Nanobody variants against a Ruminococcus ERCC4 domain-containing protein

An arginine projected from a helix at the site studied here, offering a positive charge at its tip and a long stem for other side chains to lean against. It belonged to the target, an ERCC4 domain-containing protein from Ruminococcus, and the binder was a nanobody of 118 residues. Every structure and every effect on binding came from computation, and none was measured.

Target sequence: MKTVRCTKLSNNDEKKDFMKKVTILVDTREQQNSHITEVFSNLGIMFKSQKLDFGDYSFIVDGKDFSRSCVVERKADINEVYGNVTSDRERIEKELDTISRNAQQCTFMLEKCSGWEHLKGFELSEMQAGKQGRKVCNIGATVYSTLQAWRCGNRYSFSVEFVPETNRSALKILEVFFWYYHNYKKQTAPRR

Starting nanobody: QVQLVESGGGLVQAGGSLRLSCAASRSISDYDFVGWYRQAPGKQRELVADIITKGLTTYADSVKGRFTIARDNAKNTAYLQMNSLKPEDTAVYYCNAGRVFFDGENLWGQGTQVTVSS

A model of the two together, with the target as the first chain:
Amino acid sequence: MKTVRCTKLSNNDEKKDFMKKVTILVDTREQQNSHITEVFSNLGIMFKSQKLDFGDYSFIVDGKDFSRSCVVERKADINEVYGNVTSDRERIEKELDTISRNAQQCTFMLEKCSGWEHLKGFELSEMQAGKQGRKVCNIGATVYSTLQAWRCGNRYSFSVEFVPETNRSALKILEVFFWYYHNYKKQTAPRR
Amino acid sequence: QVQLVESGGGLVQAGGSLRLSCAASRSISDYDFVGWYRQAPGKQRELVADIITKGLTTYADSVKGRFTIARDNAKNTAYLQMNSLKPEDTAVYYCNAGRVFFDGENLWGQGTQVTVSS
Repeated sequence: MKTVRCTKLSNNDEKKDFMKKVTILVDTREQQNSHITEVFSNLGIMFKSQKLDFGDYSFIVDGKDFSRSCVVERKADINEVYGNVTSDRERIEKELDTISRNAQQCTFMLEKCSGWEHLKGFELSEMQAGKQGRKVCNIGATVYSTLQAWRCGNRYSFSVEFVPETNRSALKILEVFFWYYHNYKKQTAPRR
Repeated sequence: QVQLVESGGGLVQAGGSLRLSCAASRSISDYDFVGWYRQAPGKQRELVADIITKGLTTYADSVKGRFTIARDNAKNTAYLQMNSLKPEDTAVYYCNAGRVFFDGENLWGQGTQVTVSS
């Protein structure tokens, strides 16, 4: 006796339905993001500027605003994160604390980075090091250890996603929001 | 299992042309992105060109005006037309394709060598 089980499909139909219903919220302070909004436009995705309490991106579906539940924080490159974990550390830790107390999901989307190995090994080139002096080193190691200390010890609640090619950043944002919403529906569906 | 197979590489003189093909075993119209990357010895892999969603194309600055990406959904194939080739274009070229929201699908071909002699 063979049983065919066809349960829920995270497939083209659910993707298409989400993309028709979603409005992407772009924080009013988000800058230099035309590479993201051009892709939303190409896809026919609704998006609008809205002041967010935290995060750079969130979304609305069926009138439900998720901007205090699920957010994406965009980091343009490893150097931006280095500034966050060094000179801006106190401000960023306060923001992370606020996010961790309020959002169910916060995703750090790190552009121009292919993964943890690329991040850990990141150093200035010899030419760049010469411009800054020889004391600017261990950038990747500093960023790596700080991000792990922040997220692995339950100090702050966030995940990290890497986007090596920034023309795909919009797709990553949609992926995060799609799966969050997919799970949201399952958690709020009537039980029988 | 979905597969990507590159072809069309080879040895060419500077100033010449090549057309790379990437054949997919699944309908290429299902993919949200299809692109070409290259990797020269001792260098990191870099994006050359891609098509995202409904044909939004992106090119590396180093190839703009010389390379053209296209896809033919009827033939399940993506193409990279490479004109005015230079020795610095010498690399292994990889096809990349995938679907947003599905099983983390991000497929790579095995690569095809392009060598541009001076």

Residues were numbered sequentially along each chain, with no antibody numbering scheme. The arginine was the target's Arg168, and at the start the binder's Phe33, Asp50 and Asn96 all met it. The binder's CDR2 loop lay over the target's Asn167 and a helix bearing Glu38, Val39, Asn42 and Leu43. Its CDR3 loop reached the target's helical residues from Asn11 to Met19 and from Leu171 to Phe178. Each variant carried one edit to the running best and was compared with it.

With tyrosine in place of Thr58, in CDR2, predicted affinity rose. Threonine had rested against the target's Asn167, and tyrosine kept that partner. A broad ring may have covered the asparagine more fully than a small branched side chain could. This variant became the running best.

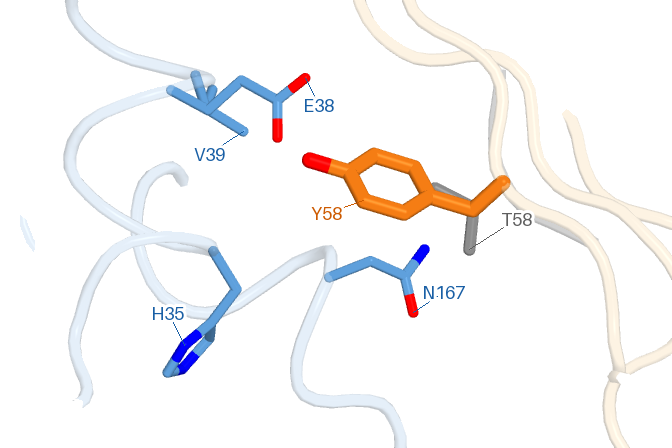
Tyrosine (orange) in place of Thr58 (gray), with the target's His35, Glu38, Val39 and Asn167 in blue. Each close-up shows one of several predicted models, with close polar atoms joined by dashes; the text goes by what most predictions agree on, which may be fewer bonds.

Isoleucine in place of Leu56, also in CDR2, lowered predicted affinity. Leucine had lain across the target's Glu38, Val39 and Asn42, whereas isoleucine missed Glu38. The two are equal in size, but isoleucine branches closer to the backbone, which probably cost it reach along this helix. Leu56 stayed.

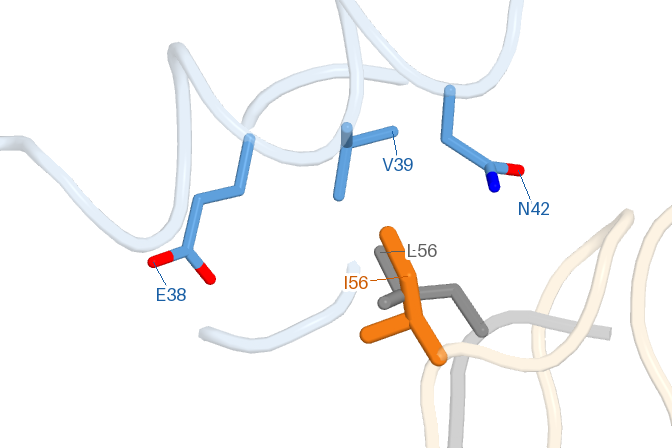
Isoleucine in place of Leu56, beside the target's Glu38, Val39 and Asn42.

The next variant put glutamine in place of Asp50, in CDR2, and predicted affinity fell. Aspartate had nestled against the target's Asn167, hydrogen-bonded to it and formed a salt bridge with Arg168. Neutral glutamine kept only the hydrogen bond, so the lost charge pairing was a likely cause. The edit was dropped.

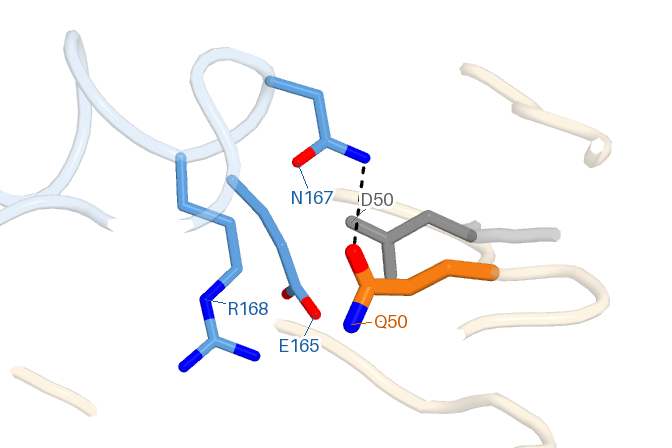
Glutamine in place of Asp50, with the target's Glu165, Asn167 and Arg168.

Serine in place of Asp50 brought a steep fall in predicted affinity. Like glutamine, it held the hydrogen bond to the target's Asn167 but gave up the close fit there and the salt bridge to Arg168. Being small as well as neutral, it may also have left a gap. Asp50 was retained.

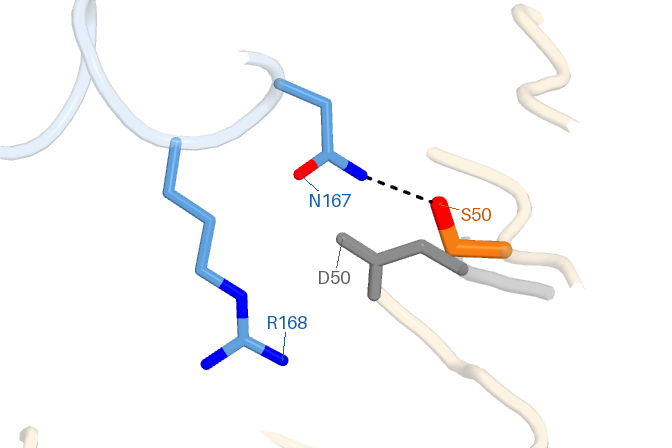
Serine in place of Asp50, with the target's Asn167 and Arg168.

Leucine in place of Ile52, in CDR2, raised predicted affinity. In the running best, isoleucine had touched the target's Val39 and Leu171; leucine touched only Val39, and the nanobody settled into a different position. The binder's Asp32 traded its salt bridge with the target's Lys15 for contact with Leu171, and the binder's Thr53 let go of Asn42 and Leu43. In CDR3, Phe101 gained a backbone hydrogen bond to the target's Lys15, and Phe102 reached the target's Lys16. The benefit seemed to come from this wider rearrangement, and Leu52 joined Tyr58 in the running best.

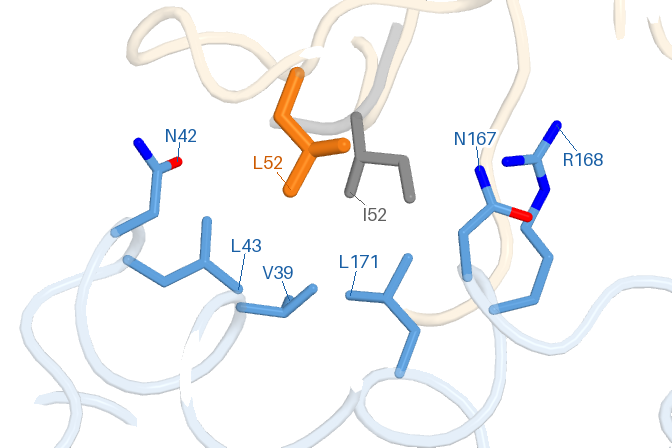
Leucine in place of Ile52, among target residues including Val39, Asn42, Leu43 and Leu171.

When histidine stood in place of Tyr58, predicted affinity fell sharply. Both rings lay against the target's Asn167. Elsewhere, the binder's Phe33 replaced Asp32 at the target's Leu171, Leu52 reached the target's Asn42, and the binder's Asp103 lost a hydrogen bond to the backbone of Asn11. Histidine, like threonine, may have offered too little surface, though the contacts hardly explained so large a fall. Tyr58 remained.

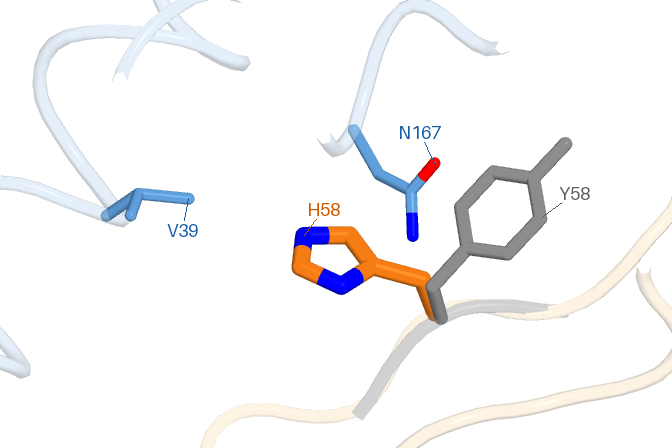
Histidine in place of Tyr58, near the target's Val39 and Asn167.

Glutamate in place of Gly98, in CDR3, reduced predicted affinity. Glycine had made no lasting contact, while glutamate formed a salt bridge with the target's Arg168. The binder's Asp32 moved from the target's Leu171 to Leu43, Phe33 and Leu52 picked up contacts, and Asp103 lost its bond to the target's Asn11. Since the binder's Asp50 already paired with the arginine, another acid may have added too little to offset the loss of glycine's flexibility. The edit was not kept.

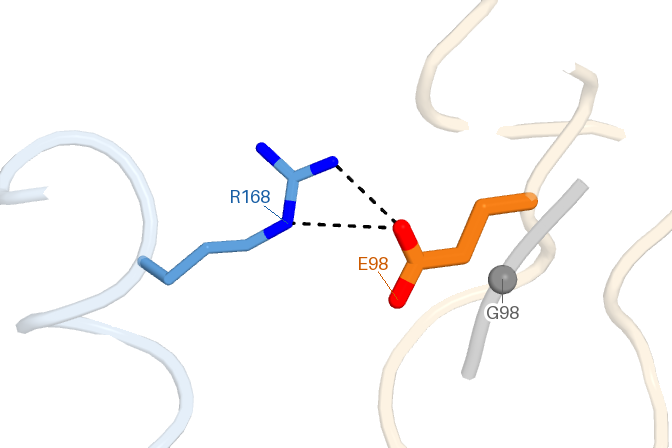
Glutamate in place of Gly98, with the target's Arg168.

Alanine in place of Leu56 sent predicted affinity far down. Where leucine had spanned the target's Glu38, Val39 and Asn42, the methyl group only grazed Asn42. Together with the milder loss for isoleucine, this suggested that the position depended on how much of the helix it covered. Leucine was kept.

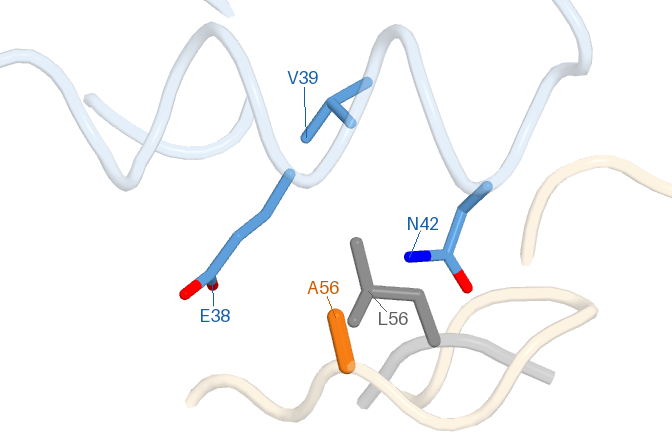
Alanine in place of Leu56, facing the target's Glu38, Val39 and Asn42.

With glutamate in place of Phe102, in CDR3, predicted affinity declined. The ring had lain against the target's Asn12, Lys15, Lys16 and Met19. Glutamate exchanged all that for a hydrogen bond to Ser10 and paired with neither lysine. The nanobody moved, making new nonpolar contacts but losing others, along with the hydrogen bonds from its Asp103 to the target's Asn11 and Asn12. The lysines apparently served this position as a greasy surface, through their carbon stems. Phe102 stayed.

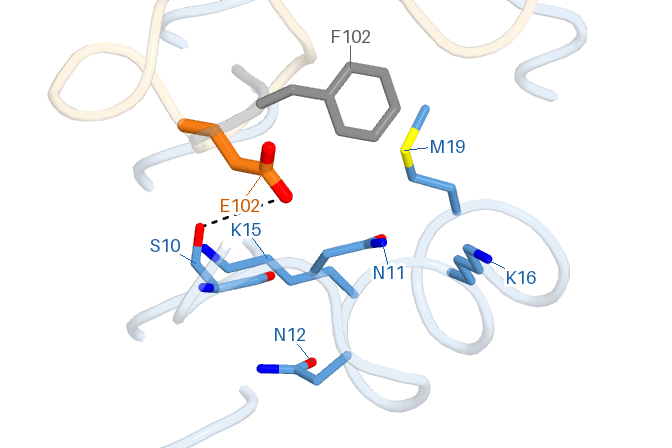
Glutamate in place of Phe102, with the target's Ser10, Asn12, Lys15, Lys16 and Met19.

A variant with tryptophan in place of Phe101, in CDR3, also fell in predicted affinity. Tryptophan kept the backbone hydrogen bond to the target's Lys15 and the same neighbours: Lys15, Met19, Leu174, Glu175 and Phe178. Farther off, the binder's Leu52 slid from the target's Val39 to Asn42, Asp32 slid from Leu171 to Leu43, and Asp103 lost its bond to Asn11. The larger ring perhaps fitted only by nudging the other loops. The running best was unchanged.

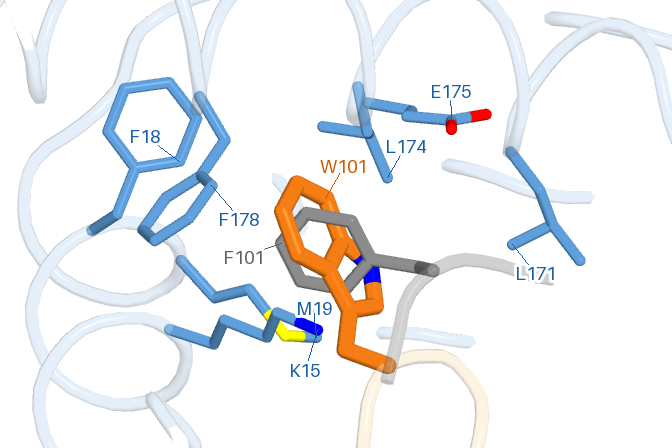
Tryptophan in place of Phe101, among target residues including Lys15, Met19, Leu174, Glu175 and Phe178.

Asparagine in place of Thr53, in CDR2, lifted predicted affinity. Threonine had been without a steady partner since the edit at position 52, and asparagine merely brushed the target's Leu43. So faint a contact did not explain the rise, although asparagine often suits tight turns and may have eased the loop's shape. Asn53 was carried forward.

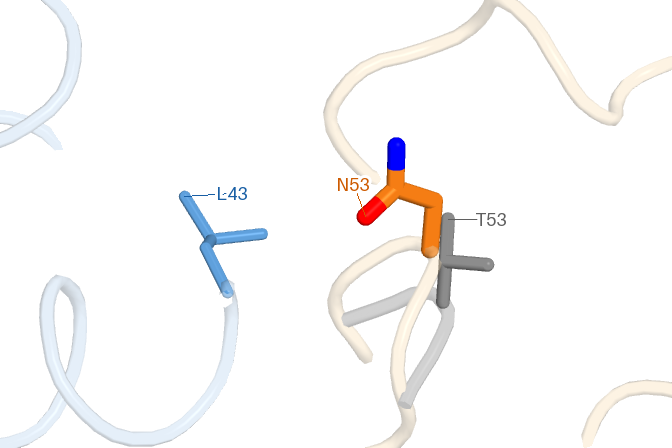
Asparagine in place of Thr53, near the target's Leu43.

Glutamate in place of Gly98 was tried on this new running best, and predicted affinity fell again. The salt bridge with the target's Arg168 reappeared where glycine had touched nothing steadily. This time the binder's Asp30 lost its salt bridge with the target's Lys16 and Val100 came away from Arg168, while Asp32 again moved from Leu171 to Leu43. In both backgrounds the new charge pair seemed to come at the expense of existing contacts, and glycine stayed.

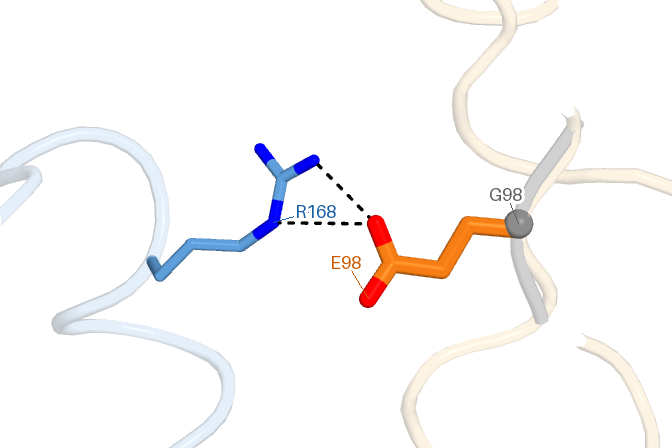
Glutamate in place of Gly98, with the target's Arg168 and the earlier binder laid onto the new pose.

Leucine in place of Phe101 led to a drop in predicted affinity. It still touched the target's Lys15, Leu174, Glu175 and Phe178, but lost Met19 and the backbone hydrogen bond to Lys15. The nanobody repositioned, its Val100 leaving the target's Arg168 for Met19 and Leu43, and its Asp30 parting from Lys16. With both a larger and a smaller side chain faring worse, phenylalanine appeared to match this hollow best, and it was retained.

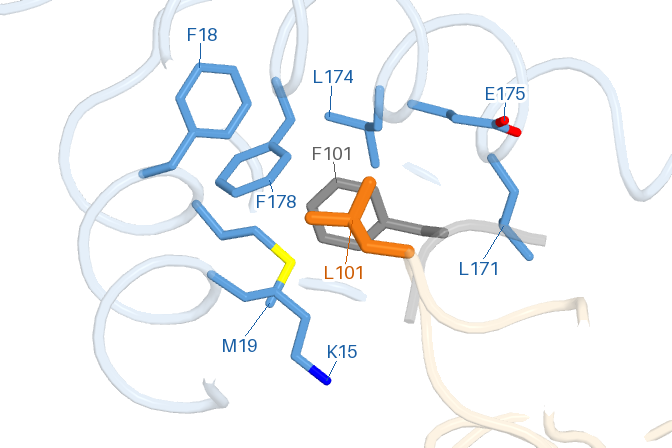
Leucine in place of Phe101, among target residues including Lys15, Met19, Leu174, Glu175 and Phe178.

Serine in place of Arg99, in CDR3, caused a large fall in predicted affinity. Arginine had only skimmed the target's Asn12, and serine had no steady partner. Yet the nanobody sat differently: its Asp32 left the target's Leu171, Val100 left Arg168 and Phe102 left Lys16. Arg99 may therefore have supported the shape of its own loop, and it was kept.

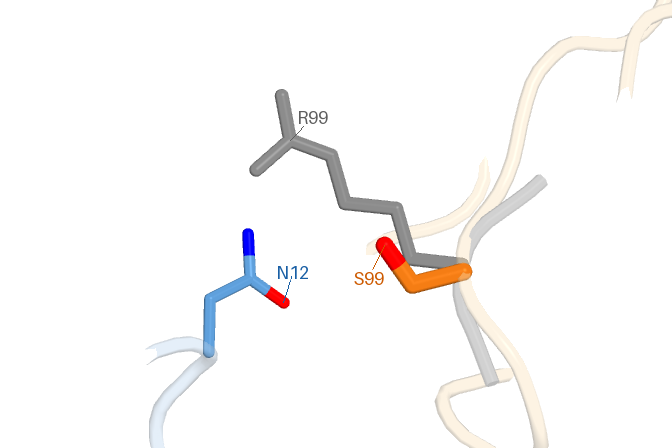
Serine in place of Arg99, with the target's Asn12 and the earlier binder laid onto the new pose.

With asparagine in place of Asp30, in CDR1, predicted affinity dropped steeply. Aspartate had formed a salt bridge with the target's Lys16, whereas asparagine, similar in shape but neutral, held nothing steadily. The binder's Lys54 also lost its backbone hydrogen bond to the target's Asn42, and Asp32 and Val100 lost Leu171 and Arg168 respectively. The charge probably helped anchor the whole arrangement. Asp30 remained.

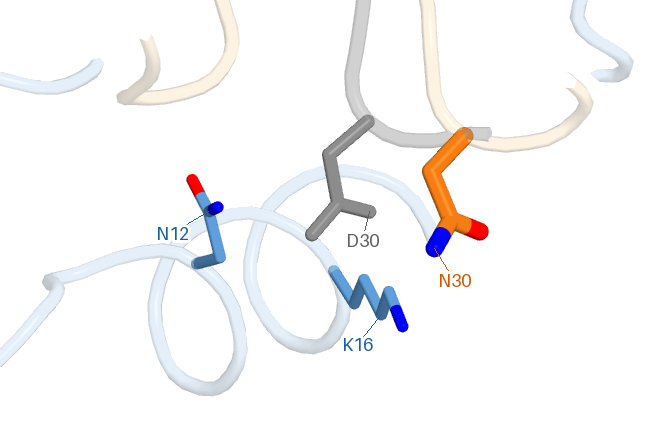
Asparagine in place of Asp30, near the target's Asn12 and Lys16.

Glycine in place of Asp103, in CDR3, lowered predicted affinity greatly. Aspartate had made a salt bridge with the target's Lys15 and hydrogen bonds to the backbone of Asn11 and, through its own backbone, to Asn12. Glycine kept none of these, and the binder's Phe102 slipped off the target's Met19. Removing the side chain likely cost both a polar anchor and some loop stiffness. The edit was discarded.

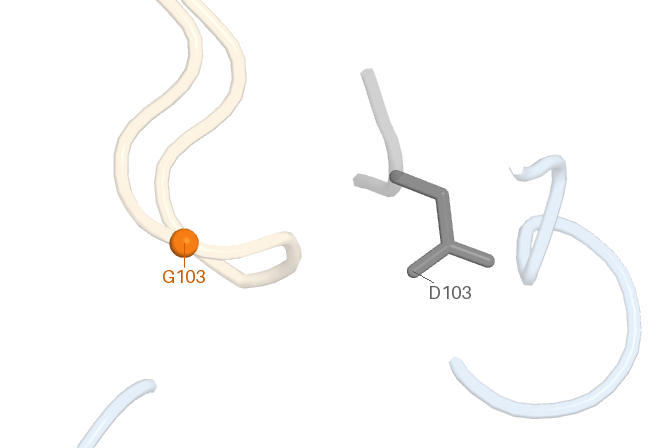
Glycine in place of Asp103, with the earlier binder laid onto the new pose and no target residue near enough to draw.

Tyrosine in place of Phe33, in CDR1, made predicted affinity fall. Phenylalanine had leaned on the target's Arg168, and tyrosine did so too while also reaching Leu171. The contacts did not account for the loss; possibly the added hydroxyl was shielded from water without finding a partner. Phe33 stayed.

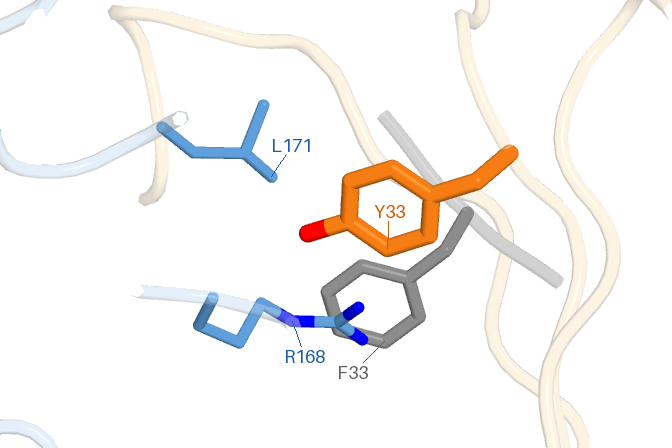
Tyrosine in place of Phe33, with the target's Arg168 and Leu171.

Leucine in place of Val100, in CDR3, decreased predicted affinity. Valine had fitted against the target's Arg168, Leu171 and Lys172, whereas leucine kept only Arg168 and turned toward Leu43. The binder's Phe33 lost the target's Arg168, Asp32 lost Leu171 and Asp30 lost its salt bridge with Lys16, suggesting that the longer side chain crowded CDR1. Valine was retained.

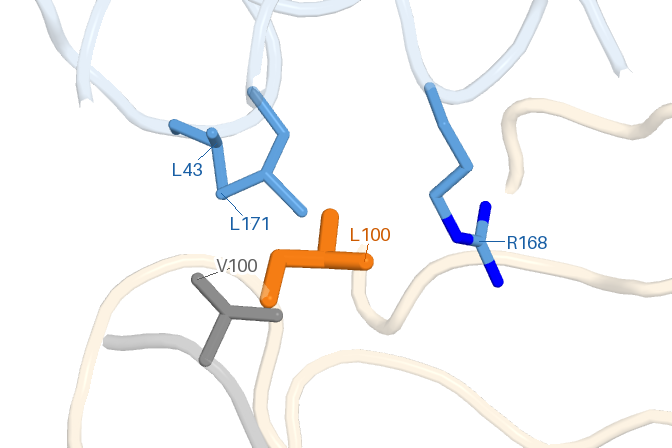
Leucine in place of Val100, with the target's Leu43, Arg168 and Leu171 and the earlier binder laid onto the new pose.

The best design overall carried leucine in place of Ile52, asparagine in place of Thr53 and tyrosine in place of Thr58, all in CDR2. Its predicted affinity was far above that of the starting nanobody, and its interface was modelled with confidence.

Final nanobody: QVQLVESGGGLVQAGGSLRLSCAASRSISDYDFVGWYRQAPGKQRELVADILNKGLTYYADSVKGRFTIARDNAKNTAYLQMNSLKPEDTAVYYCNAGRVFFDGENLWGQGTQVTVSS

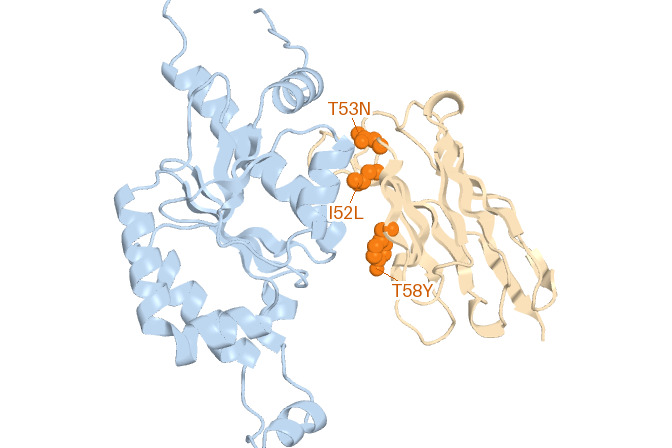
The whole final complex, with the target in pale blue, the binder in pale orange and the side chains changed from the start as orange spheres.

For this target, the predictions favored aspartates at binder positions 30, 50 and 103, facing the target's Lys16, Arg168 and Lys15. Between these anchors they favored closely fitted nonpolar side chains: Phe101 in the hollow lined by the target's Met19, Leu174 and Phe178, Phe102 over the lysine stems, and the binder's Phe33 and compact Val100 against Arg168. In CDR2 they favored leucines at 52 and 56 along the target's Val39 helix, and tyrosine at 58 over Asn167. The binder's Asn53, Gly98 and Arg99 were preferred despite little direct contact, perhaps for loop shape. The changes to avoid, by these predictions, were neutralizing those aspartates, resizing Phe101, enlarging Val100, shrinking positions 56 or 58, adding a hydroxyl at 33, and placing glutamate at 98 or 102, even where it made a new polar contact.